# Reading a minibinder's interface with an archaeal RNA-binding protein

The target is an RNA-binding protein from Thermoplasmata, or possibly one domain of it. Its binding site combines helices, loops and a little strand, with lysines lying beside nonpolar and aromatic side chains.

Target sequence: MKNRHAMKTKEKKIFLSKLKELYPEINIGKKVKVEVAEMEKYRVIIIEDSLDFFLFDDLPVPVIPAVKKYGLKSRYVEVDEGAIKFILKGADVMLPGIVDADGEIKKDQPVWVRGEGYPAVLATGVALVDGEEMKRGGKGKAVKNLHHIGDKLWKYLMGNIY

Starting minibinder, 83 residues: MNAEEVKEGLGELAERLGEIEDEDEAQNEIVDFLYEAVKDKRNIFRKMAVIRSAIREARRKGQERVARRLRTLLDMYAAANFL

Computed backbone of the complex, before any changes:
């Protein structure tokens, strides 16, 4: 982790406003410490010493633990069991692999991915198509896989817990 | 895989993980094993104990890279089962 520094007051205000718009479930006060750092290919957001988000083209995407931490419910994508293995190897989510999705997802929004019969969060990323198209099905890519269980970011977050 | 199949398969996995230099290739082997282990949803804690035992064995043999990779398997297995 490199170049860790606190957000300036104006930058923090803009970021927290964007975060509340994207994730209304999050209840973060204006006085919380928000830091930015670099980690491998990620720009990461640290809130009160917890790495909770990374940035994709300035879009805050939650790390896997943050989905449960903040009780995020919107913008889920559910994949069939057969797709789980490929997602855990870093593959994008394909339309044929989707069994359900939040119909209110819009293209370019952050999403989180779960497996059918496995309520665990497998990955987080960005929608490549609208949620209604995900529900309708078809061919092609549906979600860009940015962060998944077992990747370098996830291993850092888990540390030597076991 | 049931708990006995996991125990037997970990020996073979540990051997392969000791031979693989590329981290992405090692990760693919871990994911493949994980996928088979989670198909049988029974005996989660017994399977975790078996994986922990394999980690201790690798460390006892001085195989720290194998131990680290098996720990990744343990962490992913726990996450897949909400632990």
């Amino acid at each position: 982790m490199k170049n860790r520094h606190a957000m300036k007051t104006k930058e923090k205000k803009i970021f927290l406003s964007k975060l509340k718009e994207l994730y209304p479930e999050i209840n973060i006060g204006k006085k919380v410490k928000v830091e930015v750092a670099e980690m491998e290919k990620y720009r990461v957001i640290i809130i009160e010493d917890s790495l909770d988000f990374f940035l994709f083209d300035d879009l805050p995407v939650p790390v896997i633990p943050a989905v449960k931490k903040y009780g995020l419910k919107s913008r889920y994508v559910e994949v069939d069991e057969g797709a789980i293995k490929f997602i855990l190897k870093g593959a994008d989510v394909m339309l044929p692999g989707i069994v359900d999705a939040d119909g209110e997802i819009k293209k370019d929004q952050p999403v989180w991915v779960r497996g059918e019969g496995y309520p665990a969060v497998l990955a987080t990323g960005v929608a490549l198509v609208d949620g209604e198209e995900m529900k309708r099905g078809g061919k092609g890519k549906a979600v860009k896989n940015l962060h998944h269980i077992g990747d370098k970011l996830w291993k850092y977050l888990m540390g030597n817990i076991y | 895989m049931n708990a006995e199949e996991v125990k037997e398969g970990l020996g073979e996995l540990a051997e392969r993980l000791g031979e693989i230099e590329d981290e992405d290739e090692a990760q693919n082997e871990i994911v493949d094993f994980l996928y088979e282990a989670v198909k049988d949803k029974r005996n989660i804690f017994r399977k975790m104990a078996v994986i922990r035992s394999a980690i201790r064995e690798a460390r006892r043999k001085g195989q720290e890279r194998v131990a680290r990779r098996l720990r990744t398997l343990l962490d992913m297995y726990a996450a897949a089962n909400f632990l």

At the start, binder helix 2 meets target K85, L88, K89 and Y118, and its Q27 hydrogen-bonds to target K155 and the G150 backbone. Binder helix 4 lies against target I149, G150, W154, K155 and N160.

All structures here are predicted, and outcomes come from scoring their interfaces, not from measuring binding. Each step compares a variant with the parent, the best design so far.

## Helix 4 and the target's loops

Step 1 pairs R71L with L83F. Binder R71 rests against target N160, while L83, the last residue, has no lasting partner. The score is essentially unchanged, and the starting design remains the parent. L71 gives up the contact and F83 only brushes target K68, P119, A120 and V121, so the added nonpolar surface probably stays largely exposed.

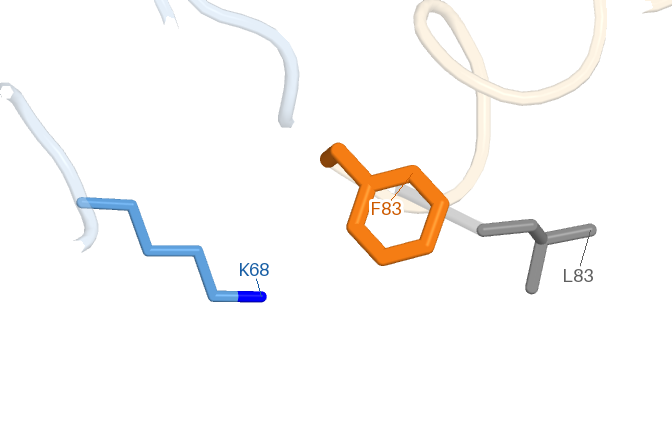
L83F near target K68, with the old binder overlaid on the new pose, the old side chain gray, the new one orange and the target blue. Here and below, any dashes link polar atoms that lie close in one sampled model; the text counts only contacts that most of the models share.

Step 2 combines V38M and A80R. Binder V38 sits against target Y118, and A80 grazes Y118 and A120. The pair is predicted to be tolerated, but is not kept. M38 holds the packing and adds a backbone hydrogen bond to target Y118, while R80 reaches Y118 and L122. The cost of placing a charge among nonpolar residues may offset the extra contact.

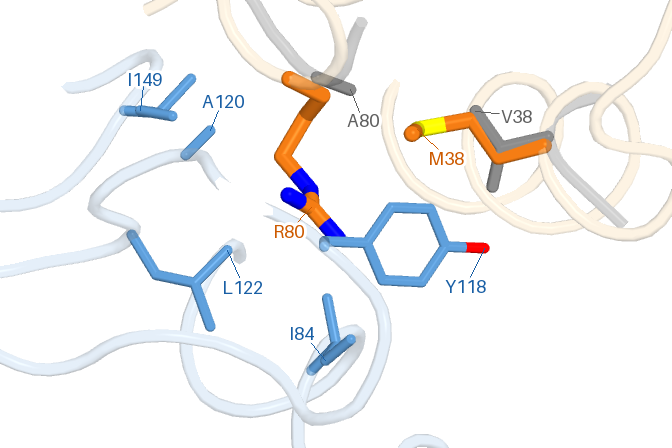
A80R and V38M with target I84, Y118, A120, L122 and I149.

Step 3, R71E, reverses the charge of the side chain touching target N160. The variant scores level with the parent, which stays. E71 finds no stable partner, suggesting that the arginine's contact contributes little.

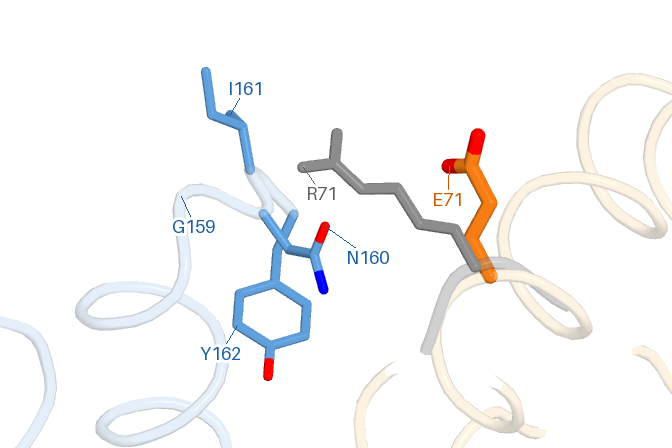
R71E beside target G159, N160, I161 and Y162.

## The target's lysine pair and W154

Step 4 makes D32Y and M76I. Binder D32 forms salt bridges with target K85 and K89, and M76 nestles against target I149, G150 and W154. This variant is inferior by the score and is dropped. Its pose is too uncertain for new contacts to be read. Losing the negative charge could matter, as could swapping flexible methionine for branched isoleucine, but the effects cannot be separated.

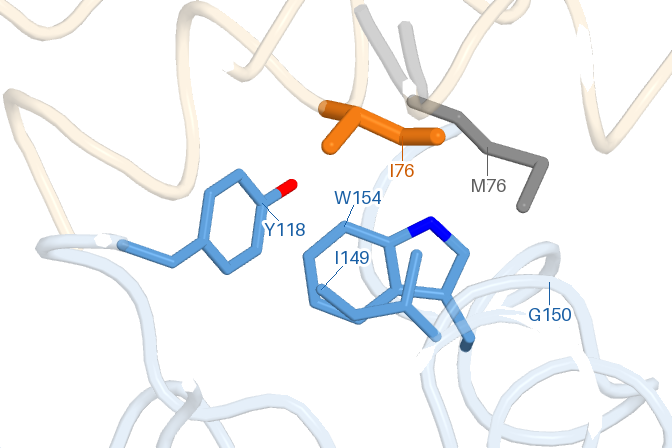
M76I with target Y118, I149, G150 and W154.

Step 5, D32E, lengthens the acid that pairs with target K85 and K89. The mutation is predicted to be tolerated, without displacing the parent. E32 keeps the salt bridges and also leans on K85. Elsewhere, binder Y35 gains packing with target E81 and binder A79 with target W154, while binder K41 loses its packing with target Y118. Either acid seems to suit these flexible lysines.

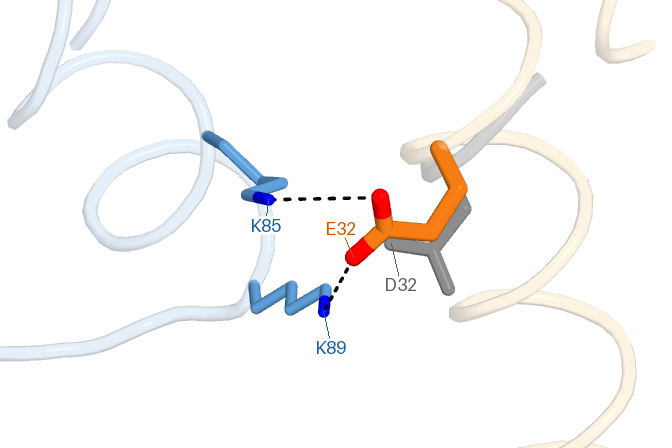
D32E facing target K85 and K89.

Step 6, D75M, replaces an aspartate lying against target W154. The result is superior by the score and becomes the parent. M75 still touches W154 and extends to target M158. Methionine likely suits this nonpolar surface because it can cover it without the cost of stripping water from a charged group.

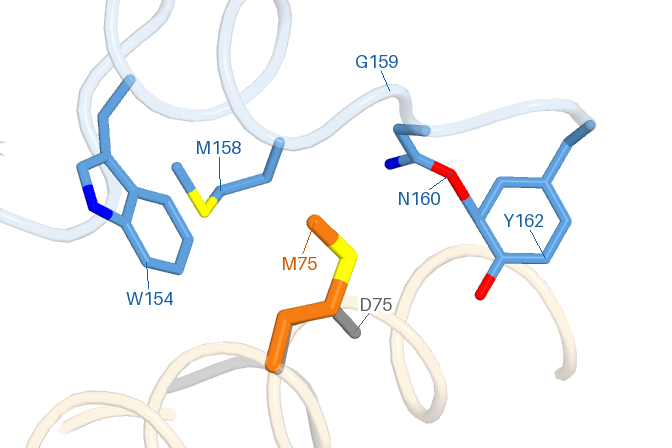
D75M with target W154, M158, G159, N160 and Y162.

## The far end of helix 4

Step 7, A80L, enlarges an alanine that only skims target P119 and A120 in this parent. It is predicted to be strongly advantageous and is carried forward with M75. L80 meets target L88, and binder K41 gains a salt bridge to target E81. Leucine plausibly fills nonpolar space that alanine leaves open, without the charge that arginine brings in step 2.

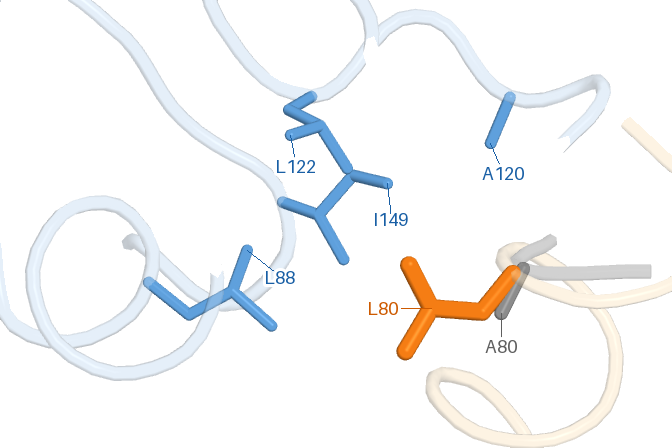
A80L among target L88, A120, L122 and I149.

Step 8 introduces R71W and A79L. Binder R71 now lightly touches target Y162, and A79 sits against target W154. By the score, the variant is far inferior, so the parent stands. W71 lies against target Y162, as do binder R59 and R68, and L79 contacts target I149 and W154. However, binder M75 loses target M158 and binder L80 loses target L88. The extra bulk may shift how helix 4 sits, though neither mutation can be blamed alone.

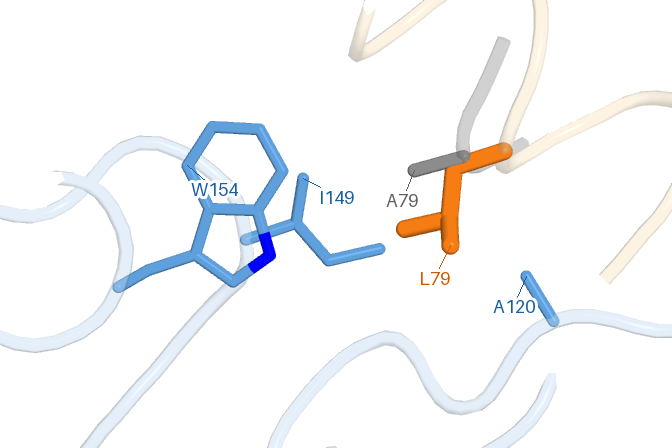
A79L with target A120, I149 and W154.

## Helix 2 beside target E81

Step 9, Y35V, removes a tyrosine that lies against target E81 and K85 and hydrogen-bonds to the E81 backbone. The score hardly moves, and the parent is retained. V35 touches only K85, and binder L80 slips away from target L88. Apparently a small nonpolar side chain suffices here, even without the hydrogen bond.

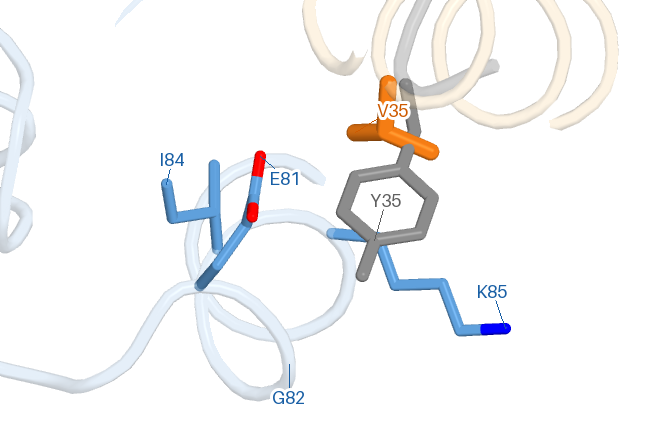
Y35V beside target E81, G82, I84 and K85.

Step 10 combines Y35V with R71E, changing both the tyrosine on target E81 and K85 and the arginine grazing target Y162. Together they are predicted to be tolerated, and neither is kept. V35 again meets K85, while E71 has no regular partner. Binder K41 gains a hydrogen bond to target Y118, and binder M75 loses target M158. The result agrees with each mutation's neutral showing alone.

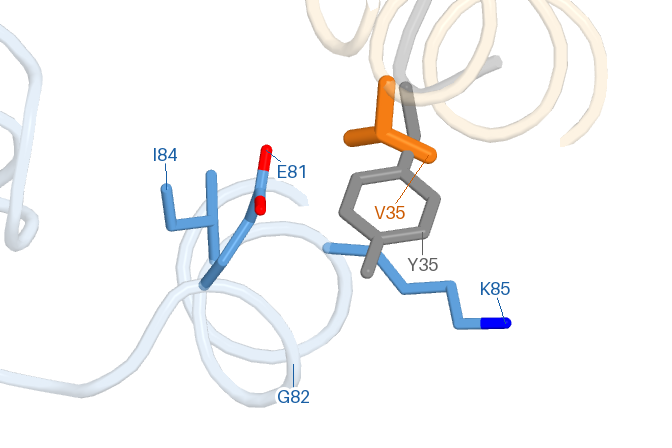
Y35V in the double mutant, with target E81, G82, I84 and K85.

## The nonpolar surface around target L88 and I149

Step 11, M76F, puts a ring where methionine contacts target I149, G150 and W154. The mutation is predicted to be severely damaging and is discarded. F76 keeps G150 and W154 but loses I149, and binder L80 parts from target L88. A rigid ring probably cannot follow this surface as methionine does.

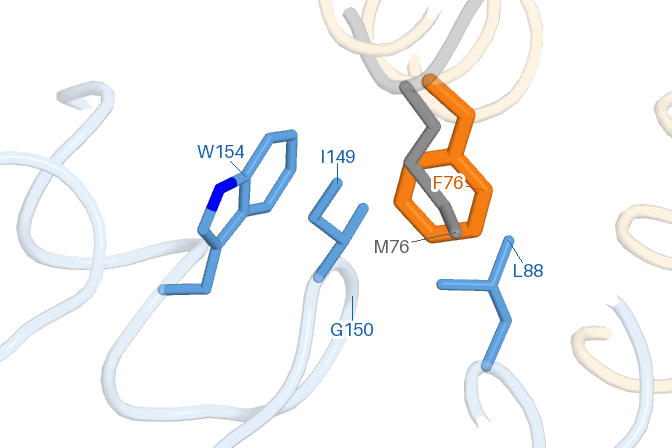
M76F with target L88, I149, G150 and W154.

Step 12, L80M, exchanges the leucine on target L88 for a longer, unbranched side chain. The two designs score about alike, so leucine stays. M80 settles against target Y118 and L122 instead, suggesting that this nonpolar space can be filled in more than one way.

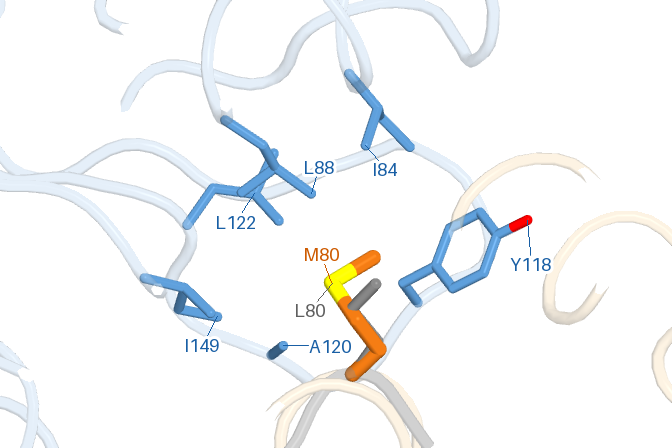
L80M among target I84, L88, Y118, A120, L122 and I149.

Step 13, V31I, adds a carbon to the valine touching target K85, L88 and K89. It is predicted to be tolerated and leaves the parent in place. I31 has the same partners, while binder L80 loses target L88. Valine seems to cover this spot adequately already.

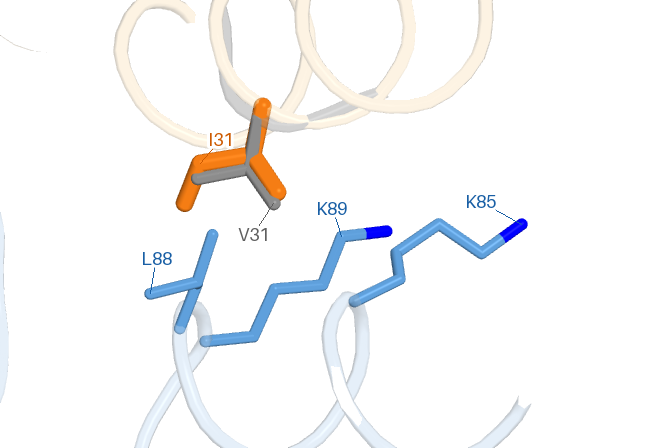
V31I against target K85, L88 and K89.

Step 14 joins R71M with L80Q. Binder R71 makes glancing contact with target Y162, and L80 rests on target L88. The pair is far inferior by the score and is set aside. M71 has no persistent contact, and Q80 merely brushes target I84, L88, Y118, A120, L122 and I149. Binder M75 gains target N160, but target E81 loses its packing with binder Y35 and its salt bridge with binder K41. The backbone hydrogen bond from binder L83 to target K68 also goes. Since position 71 accepts other changes, a polar amide in nonpolar surroundings is the likelier cause, although L80Q is not tested alone.

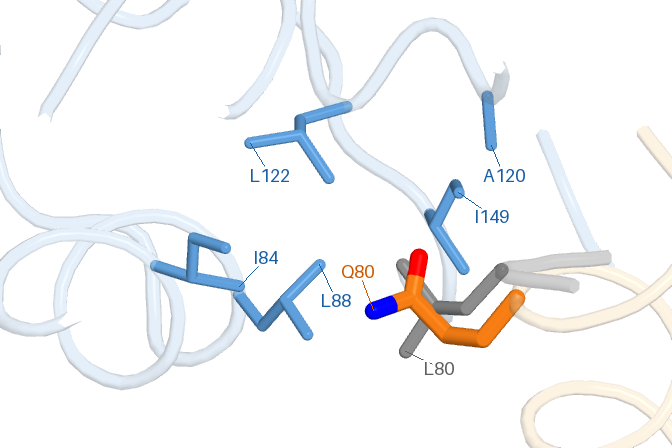
L80Q among target I84, L88, A120, L122 and I149.

Step 15, M76H, replaces the methionine on target I149, G150 and W154 with histidine. The prediction is that this is highly damaging, and M76 stays. H76 touches the same residues, so the contacts do not explain the drop. Ring shape may matter, as with phenylalanine, and histidine's polarity could add a penalty.

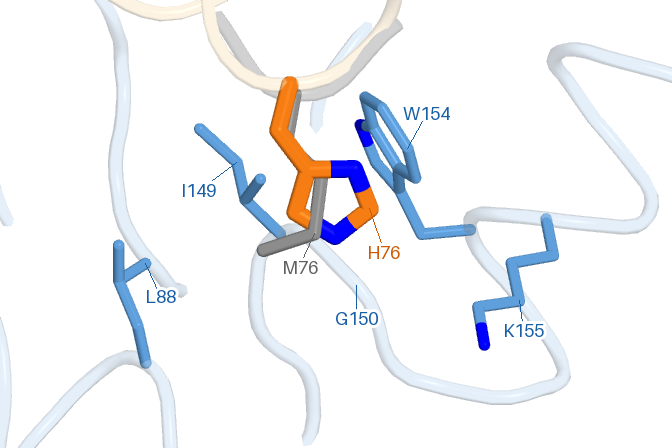
M76H with target L88, I149, G150, W154 and K155.

## The binder's tail and the flanks of the site

Step 16 makes L80M and F82G. Binder L80 contacts target L88, while F82, in the tail, only skims target P119. This combination is superior by the score and becomes the parent. M80 lies against target Y118 and L122, binder G82 still grazes P119, and binder L83 loses its backbone hydrogen bond to target K68. Because L80M alone is neutral in the same parent, the gain points to F82G, by itself or in concert with M80. The contacts offer no clear reason, though glycine may let the tail relax.

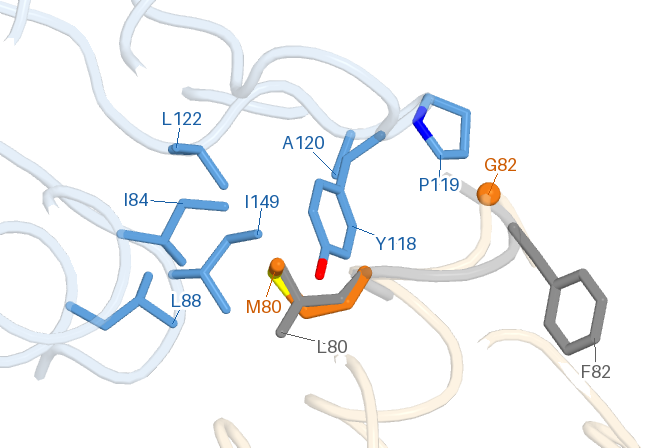
L80M and F82G with target I84, L88, Y118, P119, A120, L122 and I149.

Step 17, Y35K, replaces the tyrosine that covers target E81 and K85 and hydrogen-bonds to the E81 backbone. The score ranks it far inferior to the parent, which is kept. K35 touches only K85, and binder K41 loses its salt bridge to target E81. Valine gives up the same tyrosine contacts at little cost, so the likely trouble is a positive charge next to target K85.

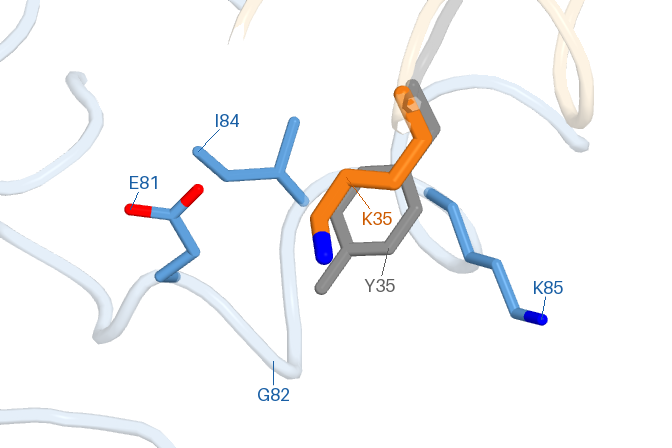
Y35K beside target E81, G82, I84 and K85.

Step 18, R71N, shortens an arginine that just reaches target N160 in this parent. The change is predicted to be tolerated and is not adopted. N71 makes no consistent contact, again suggesting that this position adds little to the interface.

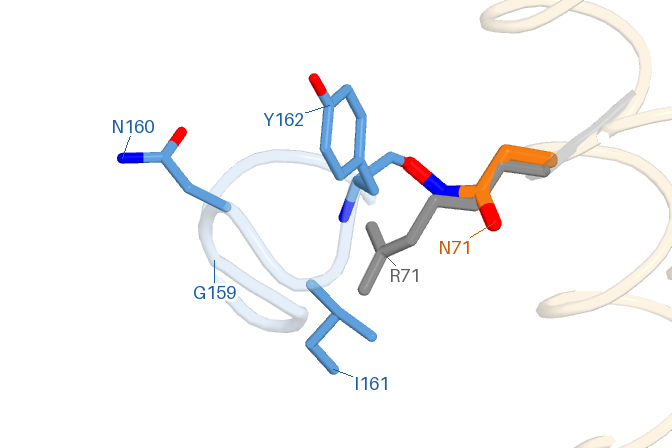
R71N beside target G159, N160, I161 and Y162.

## The whole interface

The best design is the variant from step 16, which is far superior to the start by the score and has a confidently predicted interface. It differs from the start by D75M, A80M and F82G.

Final sequence: MNAEEVKEGLGELAERLGEIEDEDEAQNEIVDFLYEAVKDKRNIFRKMAVIRSAIREARRKGQERVARRLRTLLMMYAAMNGL

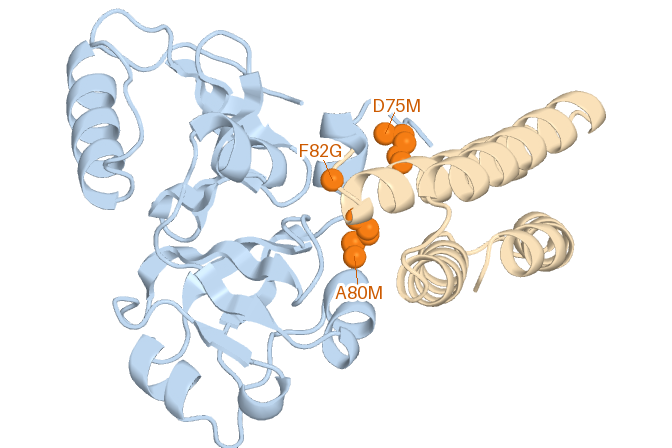
The final complex, with the target pale blue, the binder pale orange and the side chains that differ from the start as orange spheres.

On binder helix 4, the predictions favor nonpolar side chains of the appropriate shape. They prefer methionine to aspartate at 75, against target W154 and M158, and favor methionine at 76, against target I149, G150 and W154. Position 80 does well with leucine reaching target L88 or methionine reaching target Y118 and L122. Alongside M80, glycine is preferred to phenylalanine at 82, while position 71 accepts either charge or a neutral amide.

On binder helix 2, the favored designs have valine or isoleucine at 31, an acid at 32 facing target K85 and K89, and tyrosine or valine at 35. The final model also has binder Q27 hydrogen-bonding to target G150 and K155, and binder K41 pairing with target E81, though neither position is varied.

The predictions argue against phenylalanine or histidine at binder position 76 and lysine at 35. They also disfavor three pairs whose members are not separated: D32Y with M76I, R71W with A79L, and R71M with L80Q. Overall, they favor covering this target's nonpolar surface with leucine or methionine where there is room, and meeting its lysine pair with acidic or small nonpolar side chains.